Fitting a nanobody to ENPP4

A phenylalanine stands out among the many polar and acidic side chains at this site on human ENPP4 (UniProt Q9Y6X5), offering a nanobody an aromatic surface to rest on. All structures and outcomes below are predicted by a model, and none comes from an experiment.

Target: LPPKLLLVSFDGFRADYLKNYEFPHLQNFIKEGVLVEHVKNVFITKTFPNHYSIVTGLYEESHGIVANSMYDAVTKKHFSDSNDKDPFWWNEAVPIWVTNQLQENRSSAAAMWPGTDVPIHDTISSYFMNYNSSVSFEERLNNITMWLNNSNPPVTFATLYWEEPDASGHKYGPEDKENMSRVLKKIDDLIGDLVQRLKMLGLWENLNVIITSDHGMTQCSQDRLINLDSCIDHSYYTLIDLSPVAAILPKINRTEVYNKLKNCSPHMNVYLKEDIPNRFYYQHNDRIQPIILVADEGWTIVLNESSQKLGDHGYDNSLPSMHPFLAAHGPAFHKGYKHSTINIVDIYPMMCHILGLKPHPNNGTFGHTKCLLVDQWCI

Starting nanobody: EVQLVESGGGVVQPGRSLRLSCAASGFTFSRYAMHWVRQAPGKGLEWIGNIYHSGSTYYNPSLKSLVTISRDDSTNTLYLQMNSLRAEDTAIYYCARDYWGEARTEFFDYWGKGTLVTVSS

Here is the predicted structure of the unmutated complex.
Amino acid sequence: LPPKLLLVSFDGFRADYLKNYEFPHLQNFIKEGVLVEHVKNVFITKTFPNHYSIVTGLYEESHGIVANSMYDAVTKKHFSDSNDKDPFWWNEAVPIWVTNQLQENRSSAAAMWPGTDVPIHDTISSYFMNYNSSVSFEERLNNITMWLNNSNPPVTFATLYWEEPDASGHKYGPEDKENMSRVLKKIDDLIGDLVQRLKMLGLWENLNVIITSDHGMTQCSQDRLINLDSCIDHSYYTLIDLSPVAAILPKINRTEVYNKLKNCSPHMNVYLKEDIPNRFYYQHNDRIQPIILVADEGWTIVLNESSQKLGDHGYDNSLPSMHPFLAAHGPAFHKGYKHSTINIVDIYPMMCHILGLKPHPNNGTFGHTKCLLVDQWCI
Amino acid sequence: EVQLVESGGGVVQPGRSLRLSCAASGFTFSRYAMHWVRQAPGKGLEWIGNIYHSGSTYYNPSLKSLVTISRDDSTNTLYLQMNSLRAEDTAIYYCARDYWGEARTEFFDYWGKGTLVTVSS
């Protein structure tokens, strides 16, 4: 009997939402499983980079998805949410669903996880959905559970992605208690539906389930804007990404562009690529631009405009507001165990262990997650 | 202050071509990726394609051979050329502005009002 694993992401689920809002269904899930209260994610704290870090165990500089918006000057290729399907962007790493799919007598399934509708190293999961935000959680769940129950060779690794609470966090901000309470209650109901569906189909007792997220959310304000056009003429550079980490491709001498930007705001750090702090592990990839601007928490870089966002993410990964959580349940996991912190890259070697897969070289540390697992000696 | 105004819609016979325009104002048009999206009667939104500030274009695979997107940064205008029009191309056509760095949760921050294209004899 090969072990089975379902990996679920609720986008933008800030770790402290668990303490500040009611989650009866998620709390029951945690009570019978494990909780990691804070997951330290990778810089930049954006959706595509962190989802790929979970499934590769690599920092962004190593897996090549370094932002939600990227540009390659040699090939003239663009990457964005609307243009994320070129394998060129994804092929710098091997995600776990590819490794799993290539095993004899196993397959992978995916419902909307970033990158799963792209053939990576000429391999795609046998069962997947093309990304479409209008597909309901129920339909995503129905497909995943059907594939887990009815596939030959059997599906042993499955992913499921949902866009909330990220979408609402951007719209309302995490400090809007009324709207965020309503949104988070809906998410808890979806978690309840997930668990109930798995029980009704006879999957619950023998399936390992991880519920996690890619990042948190912080409050923004019209009082905290950095107007980039006030600091530098836009003709001096090409803008690849804007906020809160701007990616600047100089059109003139790089030092000249740096000097124009370095005093733009006390609420923004300006880095030449080689000066990006080592703790970010965000330097050694050609997709990282020669200059980046990193706004302070809650500050928004704009182009002489107001901002439409009330919440945002992408900031320094040391900020607690940027951290998600991880909960897990299943035969591989202890019951009722709480752990304070892991790194998001640690999830990959743990998943490989659960599935009996040999991990590719990665940045995770298996020892950080050993205490979550029943088959490991925890010291 | 950001405004996007589509024009060029109307009634057109099957098999003909039509060019739509989108006039942009209130922002530095040349810096933004721009998109075309349509909505047929009783249907959901369908993404047509985009054009980046570099001039690079990407298209919905089902429409790739039928459409061409271009831009003129000197006049702040986005264009959609449609060829060999069919009755199923009847829709409201919208232009939209991309916003950097968003994934999965916000697609476009500003939209035009749309222009109706009706393909019938």
């Amino acid at each position: 009997l090969p072990p089975k694993l379902l990996l679920v992401s609720f986008d933008g689920f800030r770790a402290d939402y668990l303490k500040n809002y009611e989650f009866p269904h998620l709390q029951n899930f945690i009570k019978e499983g494990v909780l990691v209260e804070h997951v330290k994610n990778v810089f930049i704290t954006k959706t595509f980079p962190n989802h790929y870090s979970i499934v590769t165990g690599l920092y962004e500089e190593s897996h090549g998805i370094v932002a939600n918006s990227m540009y390659d000057a040699v090939t003239k290729k663009h990457f964005s949410d609307s243009n994320d399907k070129d394998p060129f962007w994804w092929n710098e790493a091997v995600p776990i669903w590819v490794t799993n799919q290539l095993q004899e007598n196993r397959s992978s399934a995916a419902a909307m996880w970033p990158g799963t509708d792209v053939p990576i190293h000429d391999t795609i999961s046998s069962y997947f959905m093309n990304y479409n935000s209008s597909v309901s959680f129920e339909e995503r769940l129905n497909n995943i559970t059907m594939w887990l129950n009815n596939s030959n060779p059997p599906v042993t690794f499955a992913t499921l992605y949902w866009e909330e609470p990220d979408a609402s966090g951007h719209k309302y901000g995490p400090e809007d208690k009324e709207n965020m309470s309503r949104v988070l209650k809906k998410i808890d109901d979806l978690i309840g539906d997930l668990v109930q569906r798995l029980k009704m189909l006879g999957l619950w007792e023998n399936l390992n389930v991880i519920i996690t997220s890619d990042h948190g959310m912080t409050q923004c304000s019209q009082d905290r804007l950095i107007n980039l056009d006030s600091c530098i003429d836009h003709s001096y550079y090409t803008l690849i990404d804007l906020s809160p980490v701007a990616a600047i491709l100089p059109k003139i001498n790089r030092t000249e562009v740096y000097n124009k930007l370095k005093n733009c705001s006390p609420h923004m750090n300006v880095y030449l690529k080689e000066d990006i702090p080592n703790r970010f592990y965000y330097q050694h990839n050609d997709r990282i631009q020669p200059i980046i601007l990193v706004a302070d928490e809650g500050w928004t870089i704009v182009l002489n405009e107001s901002s439409q966002k009330l919440g945002d993410h992408g900031y320094d990964n040391s900020l607690p507001s940027m951290h998600p959580f991880l909960a897990a349940h299943g035969p591989a996991f202890h019951k009722g165990y709480k752990h304070s912190t892991i790194n998001i890259v640690d999830i990959y070697p743990m998943m490989c262990h659960i599935l009996g897969l040999k991990p590719h070289p990665n940045n995770g540390t298996f020892g950080h997650t050993k205490c979550l697992l029943v088959d490991q000696w925890c010291i | 202050e950001v405004q996007l105004v589509e024009s060029g819609g109307g009634v057109v016979q099957p098999g003909r071509s039509l060019r739509l325009s989108c006039a942009a104002s209130g922002f530095t048009f040349s810096r933004y990726a721009m998109h075309w999206v349509r909505q047929a009667p009783g249907k959901g939104l369908e993404w047509i394609g985009n054009i980046y500030h570099s001039g690079s274009t990407y298209y919905n695979p089902s429409l790739k051979s039928l459409v061409t997107i271009s831009r003129d940064d000197s006049t702040n205008t986005l264009y959609l050329q449609m060829n060999s029009l069919r009755a199923e191309d009847t829709a409201i056509y919208y232009c939209a502005r991309d916003y950097w760095g968003e994934a999965r949760t916000e697609f476009f921050d500003y939209w035009g009002k749309g222009t109706l294209v009706t393909v019938s004899s």

Numbering runs sequentially along each chain, not by an antibody scheme. That phenylalanine is target F48, met by A103 and R104 of the binder's CDR3 loop. CDR2 lies against target H78, and CDR1 against target H234 and L303. Each mutant is made from the reference, the best binder so far, and compared with it.

Problem: What do A103P and E106S do in CDR3?

Solution: The mutant ranks about level, so the reference stays. Proline, compact like alanine, keeps the packing against target T47, F48 and N68 and adds D81. Serine gives up only glancing contact with target H170 and K309.

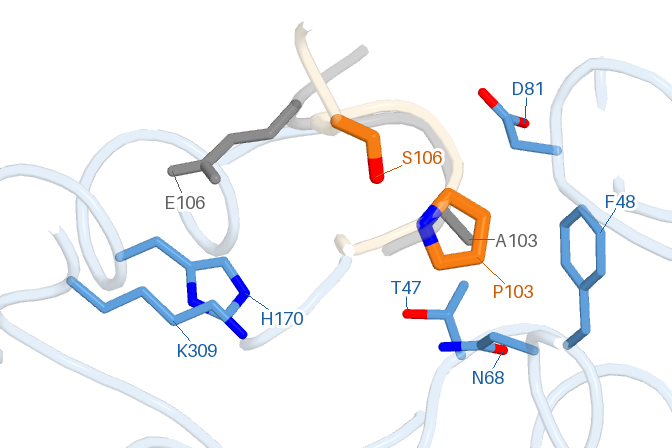
A103P and E106S beside target F48, D81 and K309, with old side chains gray, new ones orange and target residues blue. Throughout, dashed lines are the polar contacts of just the one model drawn; the text goes by what most predictions agree on, which may be fewer bonds.

Problem: How does R31K in CDR1 fare alongside E106S?

Solution: It makes little difference, and neither mutation is kept. Lysine loses arginine's salt bridge to target D229 but still lies against H234 and L303, and hydrogen-bonds to the target backbone. These changes may offset each other.

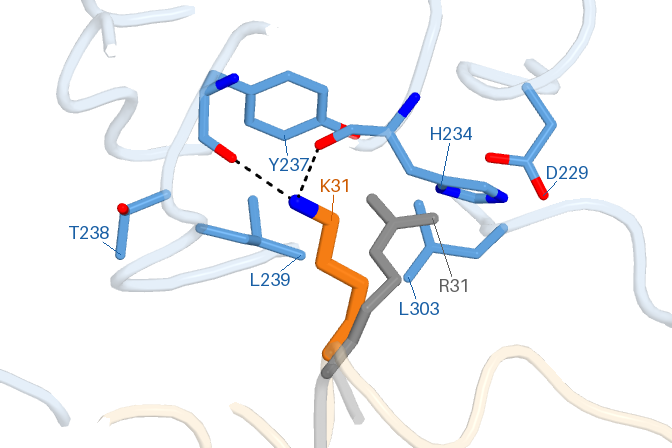
R31K among target D229, H234, Y237 and L303.

Problem: What about E106A alone?

Solution: The modelled interface holds steady, as does the reference. The glutamate only grazes the target and alanine makes no lasting contact, suggesting that this acid contributes little.

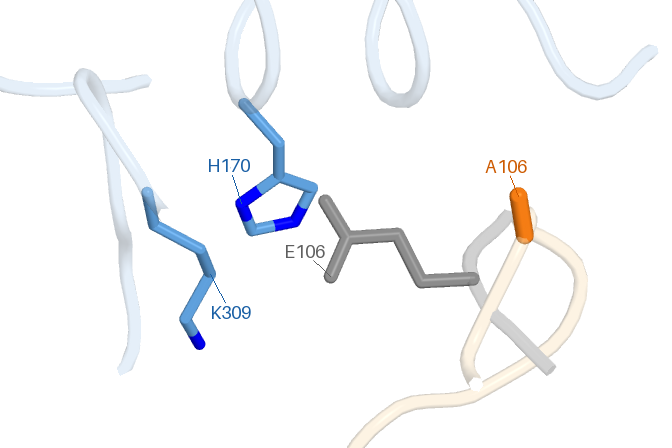
E106A with target H170 and K309.

Problem: What happens when A33H in CDR1 accompanies E106S?

Solution: This mutant probably ranks lower and is set aside. Neither residue at position 33 steadily touches the target, yet binder S54 and Y58 lose their hydrogen bonds to target H78. The bulkier histidine may disturb CDR2 indirectly.

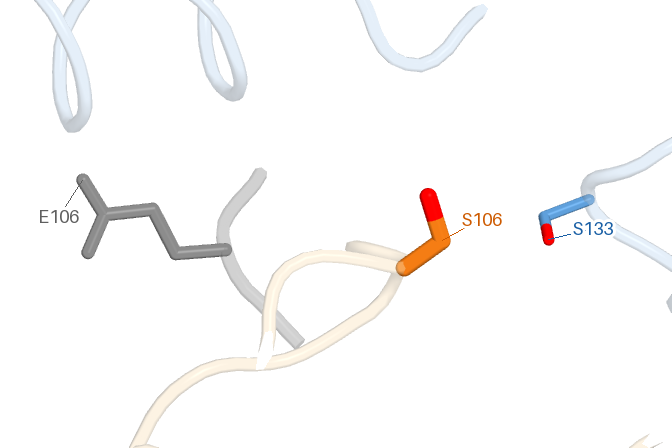
E106S near target S133, with the old binder laid onto the new pose.

Problem: Does Y52H in CDR2, with E106S, change the ranking?

Solution: Hardly, so the reference stands. The shorter histidine still rests on target H78 but lacks tyrosine's hydrogen bond to target S80, and other CDR2 bonds to H78 disappear. A new hydrogen bond from binder Y32 to target E305 may compensate.

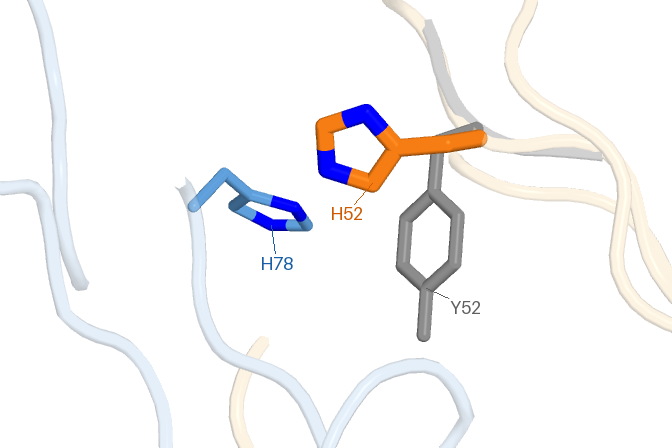
Y52H beside target H78, with the old binder laid onto the new pose.

Problem: What follows from pairing E102Q with E106S in CDR3?

Solution: The modelled interface improves, and this mutant becomes the reference. Binder E102 forms a salt bridge with target K309 but sits close to the like-charged target D312. Neutral glutamine gives up both interactions, and binder W100 gains a hydrogen bond to the backbone of target L239. Since E106S brings no gain in earlier mutants, relief of repulsion at 102 is a plausible cause.

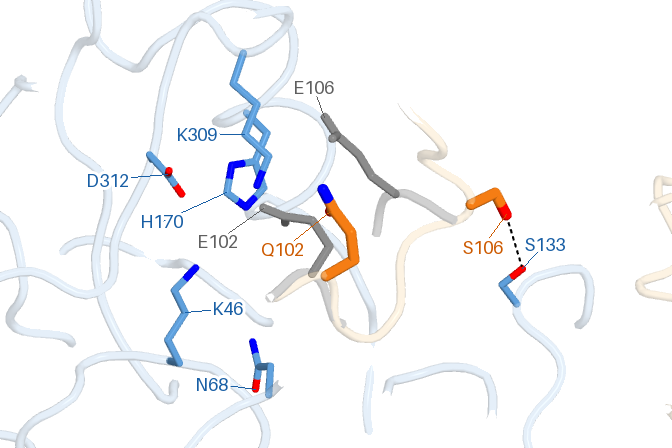
E102Q and E106S with target S133, K309 and D312.

Problem: Where does Q102E with A103G rank?

Solution: Slightly lower, so it is dropped. The acid returns beside target K309 and D312, and binder W100 loses its bond to target L239. Glycine, lacking alanine's methyl group, only brushes target T47, F48 and N68. Either mutation could be responsible.

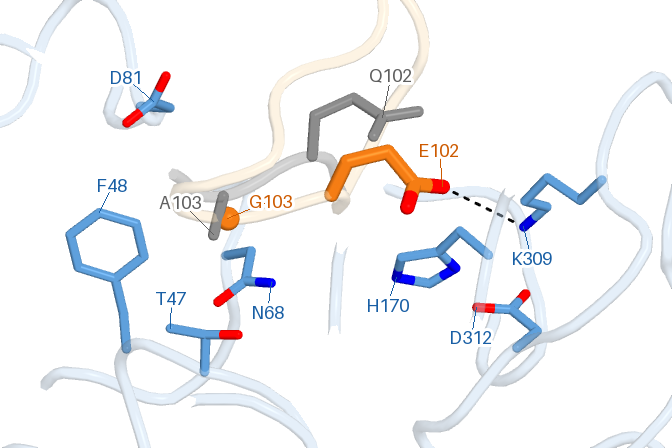
Q102E and A103G with target T47, F48, K309 and D312.

Problem: And Q102E with N50E in CDR2?

Solution: The pair is expected to hurt slightly and is not kept. Binder E50 gains a hydrogen bond to target S82, and E102 engages target H170 and K309. These gains apparently fail to repay the repulsion from target D312 and the loss of binder W100's hydrogen bond.

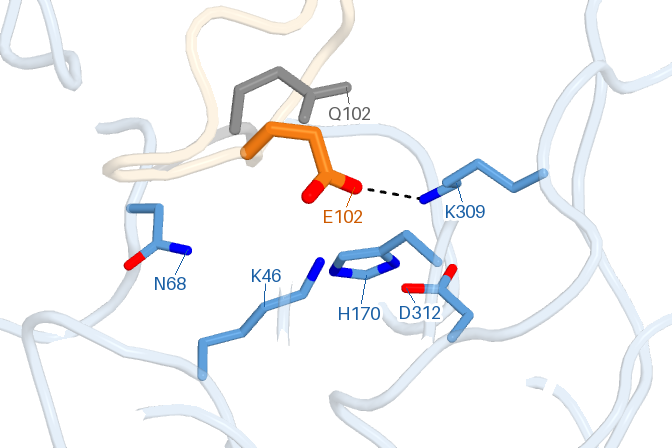
Q102E with target H170, K309 and D312.

Problem: How do A33S and Q102E behave together?

Solution: The modelled interface deteriorates, leaving the reference in place. Binder E102 makes the same trade as before, while S33 has no steady target contact. The contacts do not explain why this decline is clearer.

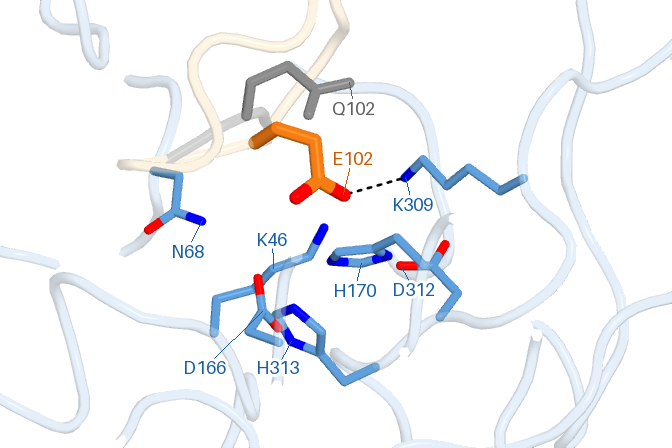
Q102E among target H170, K309, D312 and H313.

Problem: What is the effect of Q102E, F108M and Y110V, all in CDR3?

Solution: The mutant ranks slightly lower and is discarded. Valine cannot make tyrosine's hydrogen bond to target Q308, and position 108 has no steady contact either way. Binder E102 again approaches target D312 and W100's bond again disappears, so the cost cannot be assigned to one mutation.

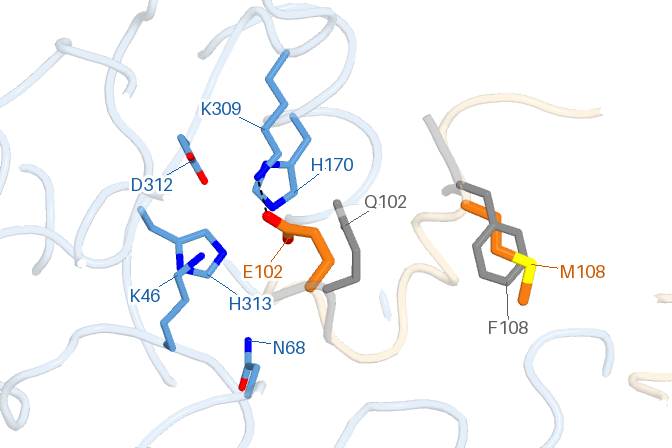
Q102E and F108M with target H170, K309 and D312.

Problem: What comes of S54D in CDR2 with D98H and S106K in CDR3?

Solution: This mutant ranks far higher and becomes the reference. Aspartate keeps serine's hydrogen bond to target H78, while binder N50 and Y52 gain hydrogen bonds to target N83. Binder H98 only skims target S80, and K106 only skims target D81 and S82. A less negative CDR3 may suit this acidic stretch, but no mutation is isolated, and the direct contacts hardly explain so large a gain.

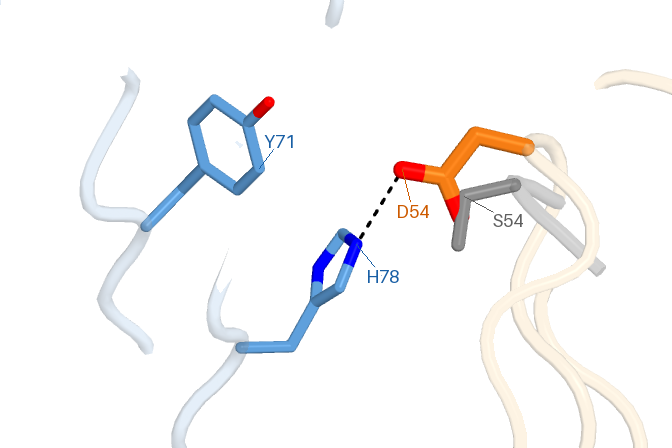
S54D beside target Y71 and H78.

Problem: What does Q102E do when combined with Y99V in CDR3?

Solution: The ranking is essentially unchanged, and the reference stays. Valine loses tyrosine's packing against target K309, while glutamate restores the salt bridge to that lysine. Binder W100 keeps its backbone bond to target L239 this time, which may be why the acid is tolerated.

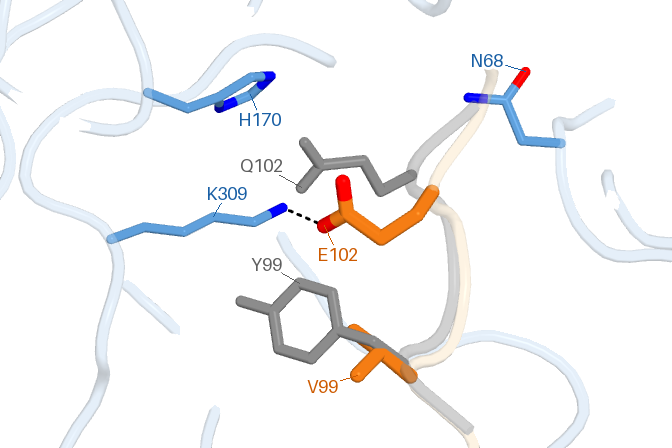
Q102E and Y99V with target N68, H170 and K309.

Problem: How does A103L fare alone?

Solution: It is expected to hurt and is rejected. Alanine nestles against target T47, F48 and N68, whereas leucine lies against target H170 instead. Binder N50 and Y52 also lose their bonds to target N83. Leucine seems too large for alanine's niche, displacing the binder.

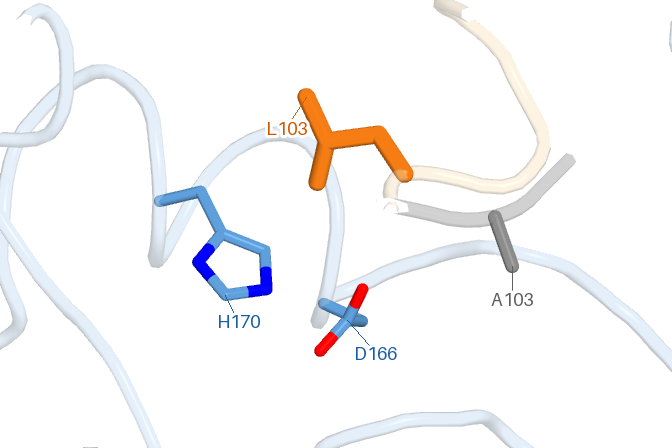
A103L near target D166 and H170, with the old binder laid onto the new pose.

Problem: What if Y99V and Q102E come with K106S?

Solution: The result is roughly a tie, so nothing is carried forward. Binder E102 pairs with target K309 near D312, and neither V99 nor S106 holds a steady contact. Lysine at 106 therefore looks dispensable, at least in this combination.

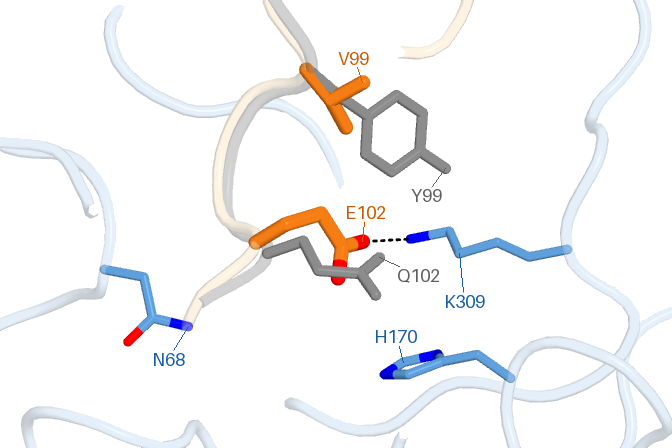
Q102E and Y99V shown with target N68, H170 and K309.

Problem: How does G55D in CDR2 combine with Y99V and F107S in CDR3?

Solution: The modelled interface improves slightly, making this the reference. Binder Y99 and F107 give up their packing against target K309 and Q308, respectively, and none of the new side chains steadily touches the target. The contacts leave this gain unexplained.

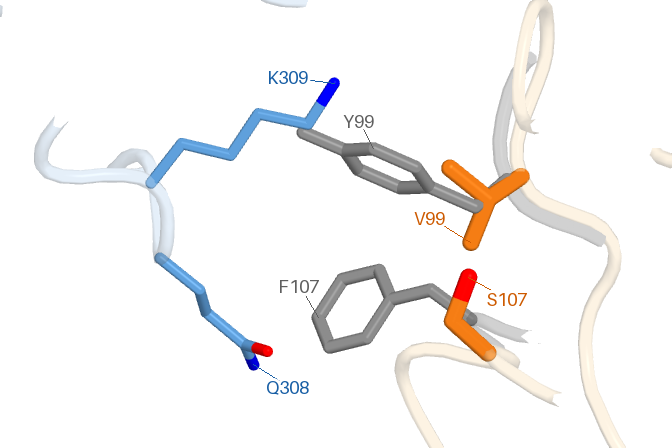
F107S and Y99V with target Q308 and K309.

The best design overall carries S54D, G55D, D98H, Y99V, E102Q, E106K and F107S. It ranks far higher than the start, and its interface is predicted with confidence.

Final nanobody: EVQLVESGGGVVQPGRSLRLSCAASGFTFSRYAMHWVRQAPGKGLEWIGNIYHDDSTYYNPSLKSLVTISRDDSTNTLYLQMNSLRAEDTAIYYCARHVWGQARTKSFDYWGKGTLVTVSS

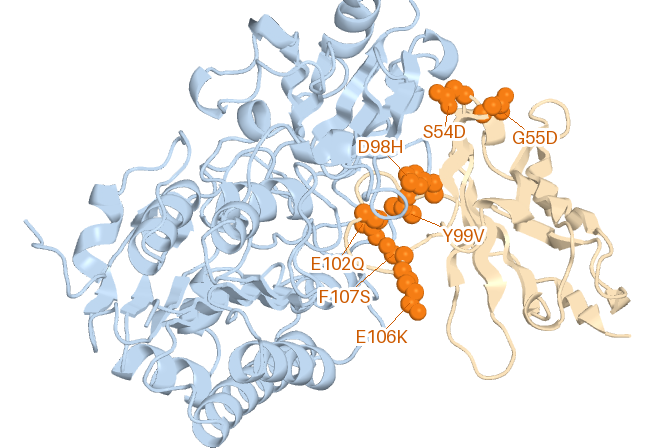
The whole final complex, with the target pale blue, the binder pale orange and side chains that differ from the start as orange spheres.

Against this target, the predictions favor a compact side chain at binder position 103, alanine or perhaps proline, against target F48. Beside it, binder R104 meets target aromatics and forms salt bridges with D81 and D84, while the large ring of binder W100 lies on target L239, L242 and L303. Neither is mutated here, so their importance is inferred from contacts. In CDR2, the favored designs offer hydrogen-bonding side chains at 50, 52, 54 and 58 to target H78, S80 and N83. In CDR1, either arginine or lysine serves at 31.

The predictions lean toward neutral glutamine at binder position 102, near target D312, although glutamate is tolerated in later mutants carrying Y99V. Position 106 accepts varied side chains. What they discourage is leucine's bulk at 103 and, less certainly, glycine there or anything larger than alanine at 33.